Client: Which surface does this minibinder cover? Its target is a SPOR domain-containing protein from a Peptococcaceae bacterium.

Target sequence: MADWINGPCFYVSCVDGDKFVLLAGPFRTHQEALDLVDKAAKLACKLDRKAAFYSFGTVKMADGHKQGILNKYLGV

Starting binder sequence: DPPIEFDFPVRSLARQAKFYSTSELRRLLRKYSKAGSLRIRREGDTAVVVITESALRRIGMSRLMSIVLFALQ

Folding the sequences together gives this model.
Amino acid sequence: MADWINGPCFYVSCVDGDKFVLLAGPFRTHQEALDLVDKAAKLACKLDRKAAFYSFGTVKMADGHKQGILNKYLGV
Amino acid sequence: DPPIEFDFPVRSLARQAKFYSTSELRRLLRKYSKAGSLRIRREGDTAVVVITESALRRIGMSRLMSIVLFALQ
Repeated sequence: MADWINGPCFYVSCVDGDKFVLLAGPFRTHQEALDLVDKAAKLACKLDRKAAFYSFGTVKMADGHKQGILNKYLGV
Repeated sequence: DPPIEFDFPVRSLARQAKFYSTSELRRLLRKYSKAGSLRIRREGDTAVVVITESALRRIGMSRLMSIVLFALQ
């Protein structure tokens, strides 16, 4: 289970049209999030064919109280 | 008003951008940049976008992507 981070943190993110989605995280370092972008994107495409059209990247947030929606699948 | 910092591949911007008038995009970019609520820069193949949460709620993600594409052209 991923723990909360109280302070600045990083997520793997995607944009699916009108909103951004937190795929994986929170992570304490940018590199941790970067290292999972490709894996999270491939998993998202397996779960939703439309994800091939999304933009995948990272986002820095002021806190890490939300959990990435793919955390359980990614083992994070 | 906490900041959100996105890293987008520059090549993905056109795929995510929707049509909005150039004057609307310019107005929003100027307004929110002057207020210190929006900053956009390019780092190689990556667009780096810093926006406050309140500005993102007002602009919306779709217009933000179009503003970023407009700003980096």

Consultant: The binder's first strand pairs with the target's backbone at T58 and K60, near target H30. Its first helix meets target F53 and S55, while its later helices cover target V15, D18, K19 and F20. The structures are computed rather than measured, and so is every effect, which comes from comparing predicted interfaces. Each variant is judged against the incumbent, the best design so far.

Client: Binder L69, in the fourth helix, has no steady contact with the target. Should the L69H variant bind worse than the starting design?

Consultant: No, it is predicted to bind better, and it becomes the incumbent. The histidine makes no steady contact either, so the contacts leave this gain unexplained.

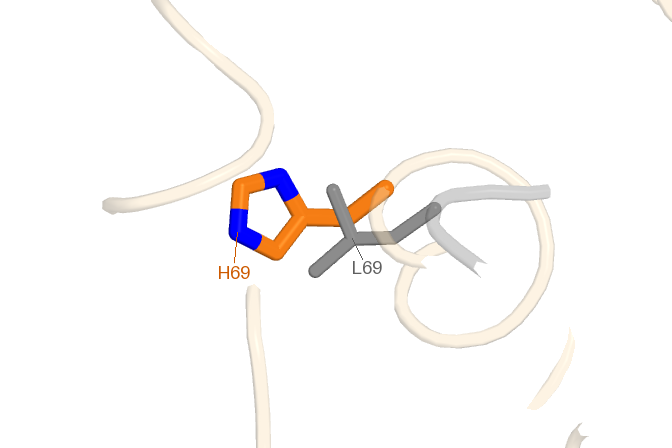
Binder L69H, with no target residue close enough to draw; close-ups show the old side chain in gray, the new in orange and target residues in blue. Throughout, dashed lines are the polar contacts of just the one model drawn; the text goes by what most predictions agree on, which may be fewer bonds.

Client: In the same helix, binder M65 rests against target V15. What happens to binding with M65L?

Consultant: Predicted binding decreases sharply, so M65 stays. Leucine only grazes V15. Both side chains are hydrophobic, but methionine is longer and unbranched, and it probably reaches the valine more easily.

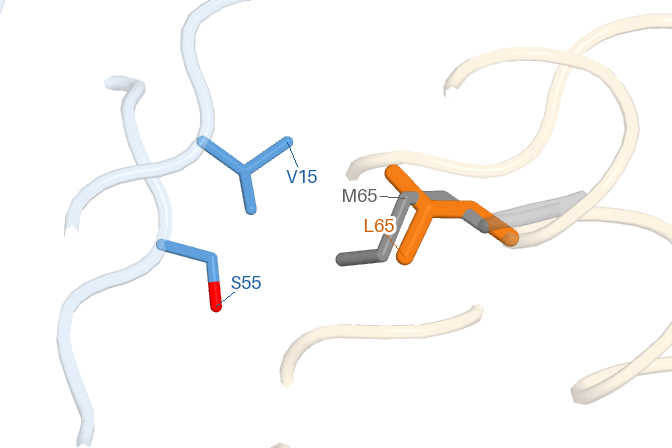
Binder M65L, with target V15 and S55.

Client: Binder D7, in the first strand, hydrogen-bonds to target H30 and T58 and also pairs with the T58 backbone. True or false: D7L would favor binding.

Consultant: False; it is predicted to disfavor binding strongly, and it is dropped. Leucine keeps the backbone pairing and lies against H30, but its side chain cannot form hydrogen bonds. The new contact apparently falls short of replacing them.

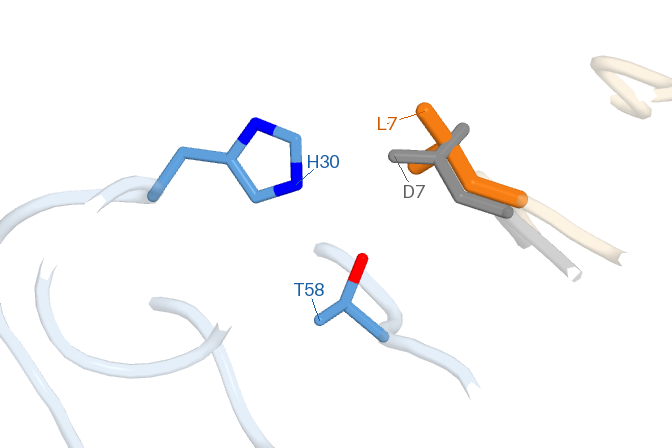
Binder D7L, with target H30 and T58.

Client: Earlier in that strand, binder P3 brushes target K60, and binder E5 shares a backbone hydrogen bond with it. Does P3W together with E5L sacrifice binding strength?

Consultant: Yes, a great deal of predicted strength is sacrificed, and neither is kept. Tryptophan only skims target K60 and A62, while leucine retains the backbone bond. Exposing greasy side chains or removing a negative charge near K60 might be costly, but the blame cannot be assigned to either replacement.

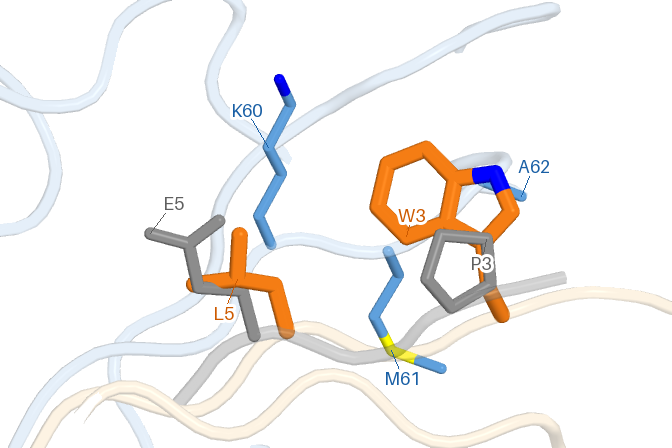
Binder P3W and E5L, with target K60, M61 and A62.

Client: Back to binder D7 and its hydrogen bonds to target H30 and T58. True or false: D7F would boost affinity.

Consultant: True, predicted affinity goes up greatly, and D7F joins L69H in the incumbent. Phenylalanine keeps the backbone pairing and lies against both H30 and T58. Binder R15 also gains contact with target F53. Leucine is hydrophobic too, so the likely advantage is the broad, flat ring, which covers enough surface to outweigh the lost hydrogen bonds.

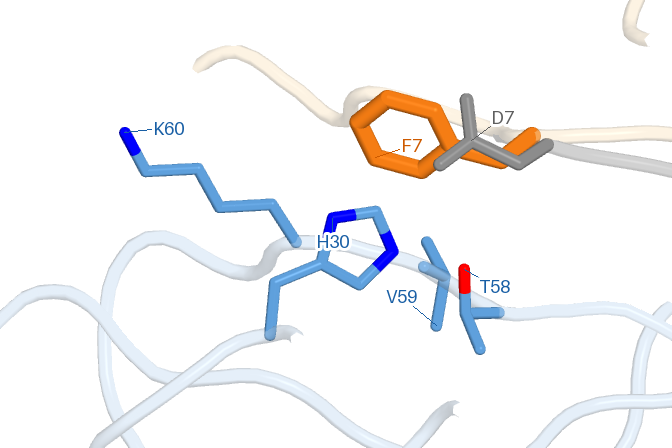
Binder D7F, with target H30, T58, V59 and K60.

Client: Binder R57, in the third helix, makes no lasting contact with the target. By your best estimate, does R57E strengthen, weaken or preserve binding?

Consultant: It preserves it, by this estimate, and the incumbent stands. Glutamate also stays clear of the target, which is probably why reversing the charge matters so little.

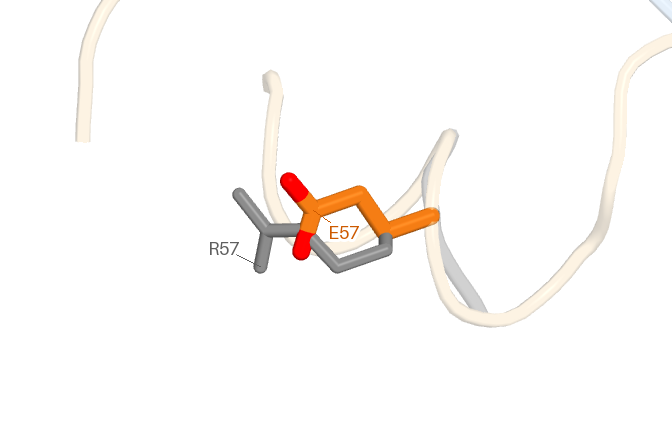
Binder R57E, with no target residue near enough to draw.

Client: Binder Y20 sits in a loop, without a steady target contact. Should the Y20F variant bind worse than the incumbent?

Consultant: No, it is expected to bind about the same, so Y20 stays. Phenylalanine finds no partner on the target either, and the missing hydroxyl seems to have no role at the interface.

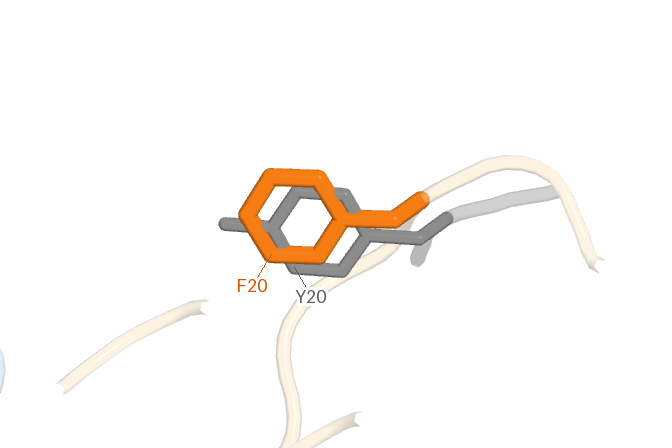
Binder Y20F, with no target residue close enough to show.

Client: Binder F6, in the first strand, lies against target F20 and V59, and binder M65 against target V15. What happens with F6I and M65K together?

Consultant: Predicted binding falls steeply, and the incumbent holds. Isoleucine loses F20 and only grazes T58 and V59. Lysine leaves V15 and hydrogen-bonds to target S55, while binder S12 loses its hold on S55 and binder R15 its packing with F53. Binder I4 gains contact with V59, and binder E5 a salt bridge to K60, evidently too little to compensate. Lost hydrophobic packing is a plausible cause, though the two replacements cannot be separated.

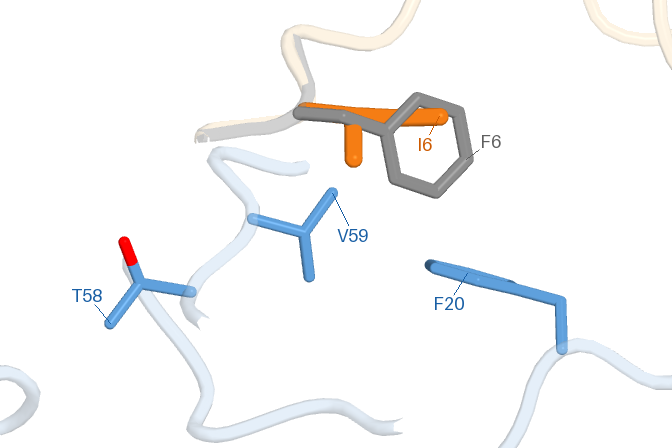
Binder F6I, with target F20, T58 and V59.

Client: Binder P2, in the loop at the chain's start, just brushes target A62. True or false: P2S would favor binding.

Consultant: False; predicted binding is essentially unaffected, and P2 stays. Serine touches A62 just as lightly, so this fringe position seems to contribute little with either residue.

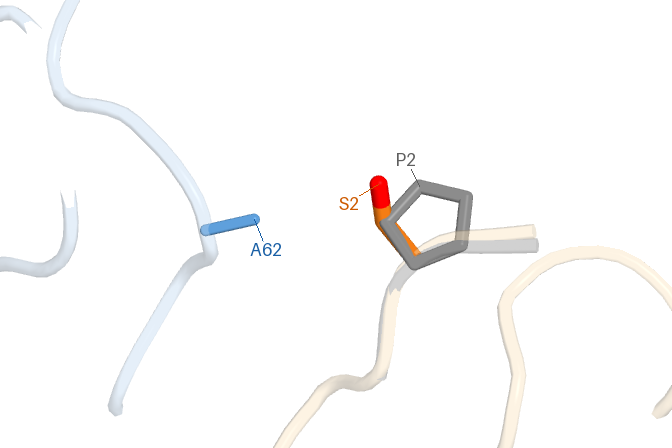
Binder P2S, with target A62.

Client: Its neighbor, binder P3, lightly touches target K60 and A62. Does P3L sacrifice binding strength?

Consultant: No, predicted strength is preserved, and the incumbent is unchanged. Leucine skims target K60, M61 and A62 without settling against them. A hydrophobic side chain presumably earns little when so little of it is buried.

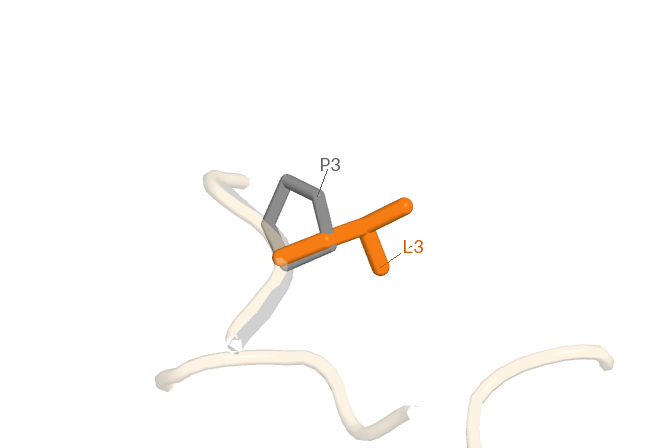
Binder P3L, with no target residue drawn.

Client: Binder F7 covers target H30 and T58. True or false: F7Y would boost affinity.

Consultant: False; computed affinity stays level, so F7 remains. Tyrosine makes the same side-chain contacts and backbone bond, and its hydroxyl adds no hydrogen bond to the target. That supports the inference that the aromatic ring is what counts here.

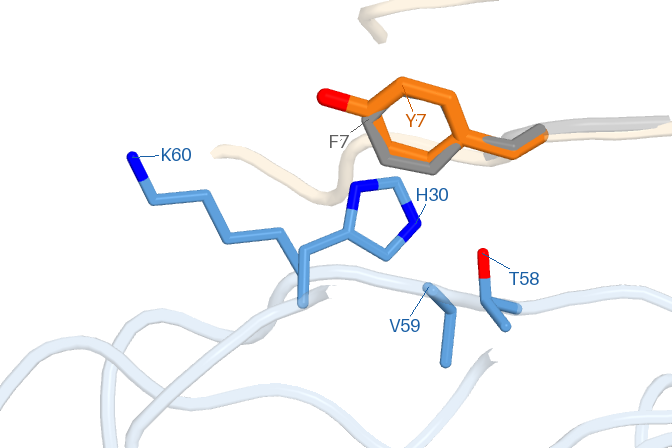
Binder F7Y, with target H30, T58, V59 and K60.

Client: Besides F7 on target H30 and T58, there is binder M61, in the fourth helix, nestled against target V15, D18, K19 and F20. Would F7D with M61I strengthen, weaken or preserve binding?

Consultant: The pair weakens it greatly, by this estimate, and is set aside. Aspartate restores the earlier hydrogen bonds, and isoleucine keeps methionine's partners. Binder P2 settles against target A62 and binder K18 gains a salt bridge to target D18, but binder R15 loses its packing with F53. Undoing D7F could account for the drop, so this says little about M61I alone.

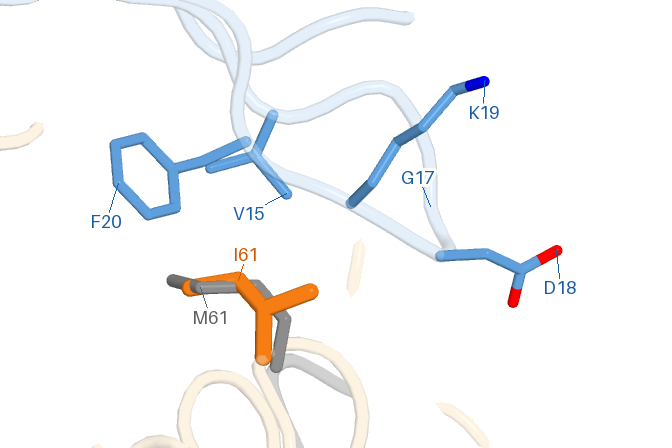
Binder M61I, with target V15, G17, D18, K19 and F20.

Client: Binder P3 grazes target K60 and A62. Binder R15, in the first helix, leans on target F53 and hydrogen-bonds to the backbone of target Y54. Should the variant with P3M and R15L bind worse?

Consultant: No, it is predicted to bind about the same, and neither is carried forward. Methionine keeps proline's faint contacts, and leucine only brushes F53, Y54 and S55. Binder S12 trades its contacts with S55 for a hydrogen bond involving backbone, while binder Q16 gains contact with V15 and a hydrogen bond to S55. These adjustments may offset the loss of arginine.

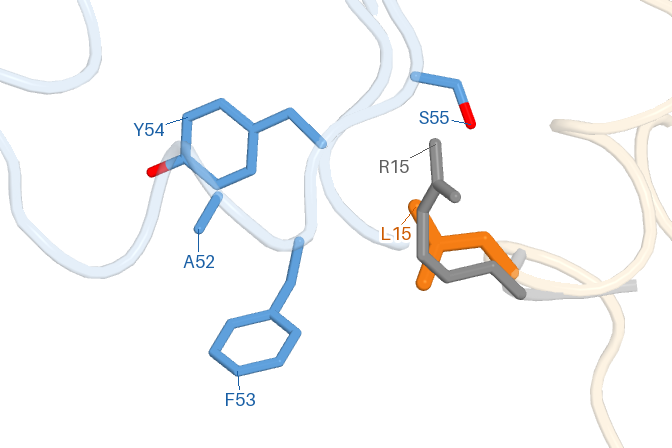
Binder R15L, with target A52, F53, Y54 and S55.

Client: Binder P2 is lightly in touch with target A62, and binder E5 pairs with the backbone of target K60. What happens with P2S plus E5Q?

Consultant: Predicted binding stays put, as does the incumbent. Serine still brushes A62, and glutamine keeps the backbone bond. Since P2S alone is also neutral, the charge on E5 appears dispensable, which makes charge loss a less likely explanation for the drop with P3W and E5L.

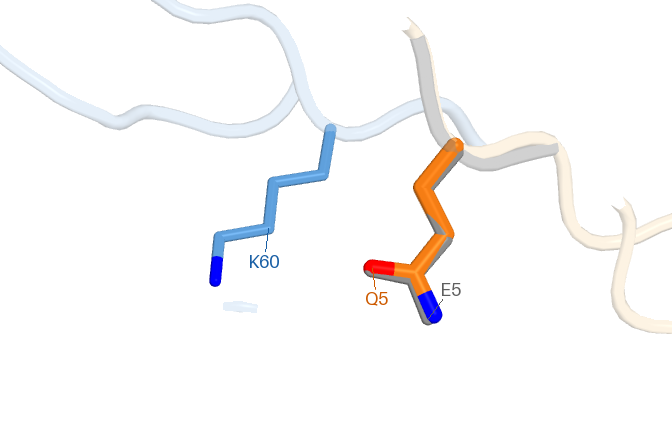
Binder E5Q, with target K60.

Client: Binder F8, in the first strand, rests on target V15. Binder Q16, in the first helix, lies against target S55 and hydrogen-bonds to the backbone of target F53. True or false: F8L with Q16L would favor binding.

Consultant: True, binding is predicted to improve, and both enter the incumbent. L8 only grazes V15 and S55, whereas L16 sits against both, giving up the F53 bond. Binder S62 gains a backbone hydrogen bond with target G17, and binder S12 loses its packing against S55. L16 may take over the hydrophobic covering of V15, but neither replacement can be credited alone.

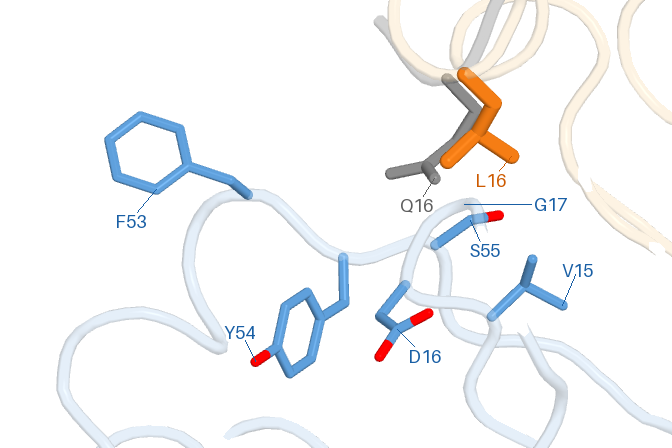
Binder Q16L, with target V15, D16, G17, F53, Y54 and S55.

Client: In this incumbent, binder P2 still only skims target A62. Does P2S sacrifice binding strength here?

Consultant: No, modelled strength is preserved, and P2 is retained. Serine makes the same faint contact, again suggesting that the position is peripheral.

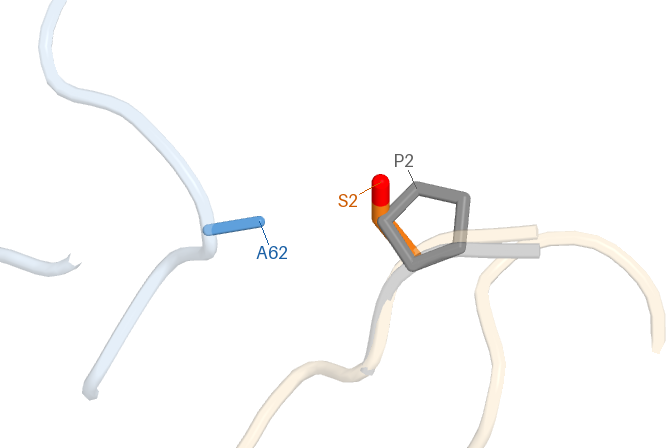
Binder P2S, with target A62.

Client: Which design is best overall?

Consultant: The one carrying D7F, F8L, Q16L and L69H. It is predicted to bind far better than the starting design, and its modelled interface is confident.

Final binder sequence: DPPIEFFLPVRSLARLAKFYSTSELRRLLRKYSKAGSLRIRREGDTAVVVITESALRRIGMSRLMSIVHFALQ

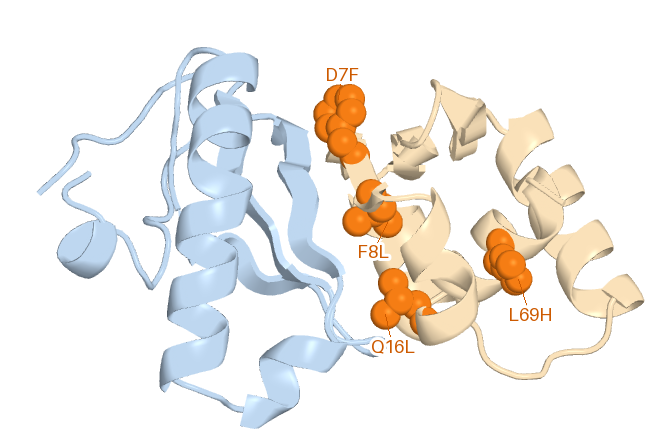
The whole final complex, with the target in pale blue, the binder in pale orange and the side chains that differ from the start as orange spheres.

Client: What does this target want from a binder?

Consultant: The predictions favor a strand that pairs with target T58 and K60, carrying an aromatic ring, phenylalanine or tyrosine, at binder position 7 to cover H30 and T58. They also favor hydrophobic cover: binder I4, F6, L56 and M61 around target F20, and binder L16, M61 and M65 on target V15. Of these, only M65 is tested singly, and L16 comes paired with L8.

Polar contacts complete the modelled interface: binder S12 with target S55, K18 with target D18, S62 with target G17, and R15 with the backbone of target F53 and Y54, although R15 appears replaceable. H69 is favored for reasons the contacts do not reveal. Binder positions 2, 3, 20 and 57 tolerate the single replacements tried, without gain.

The predictions argue against leucine or aspartate at position 7, leucine at 65, and the combinations F6I with M65K and P3W with E5L. Added hydrophobicity seems to help only where the side chain's shape lets it lie closely against the target.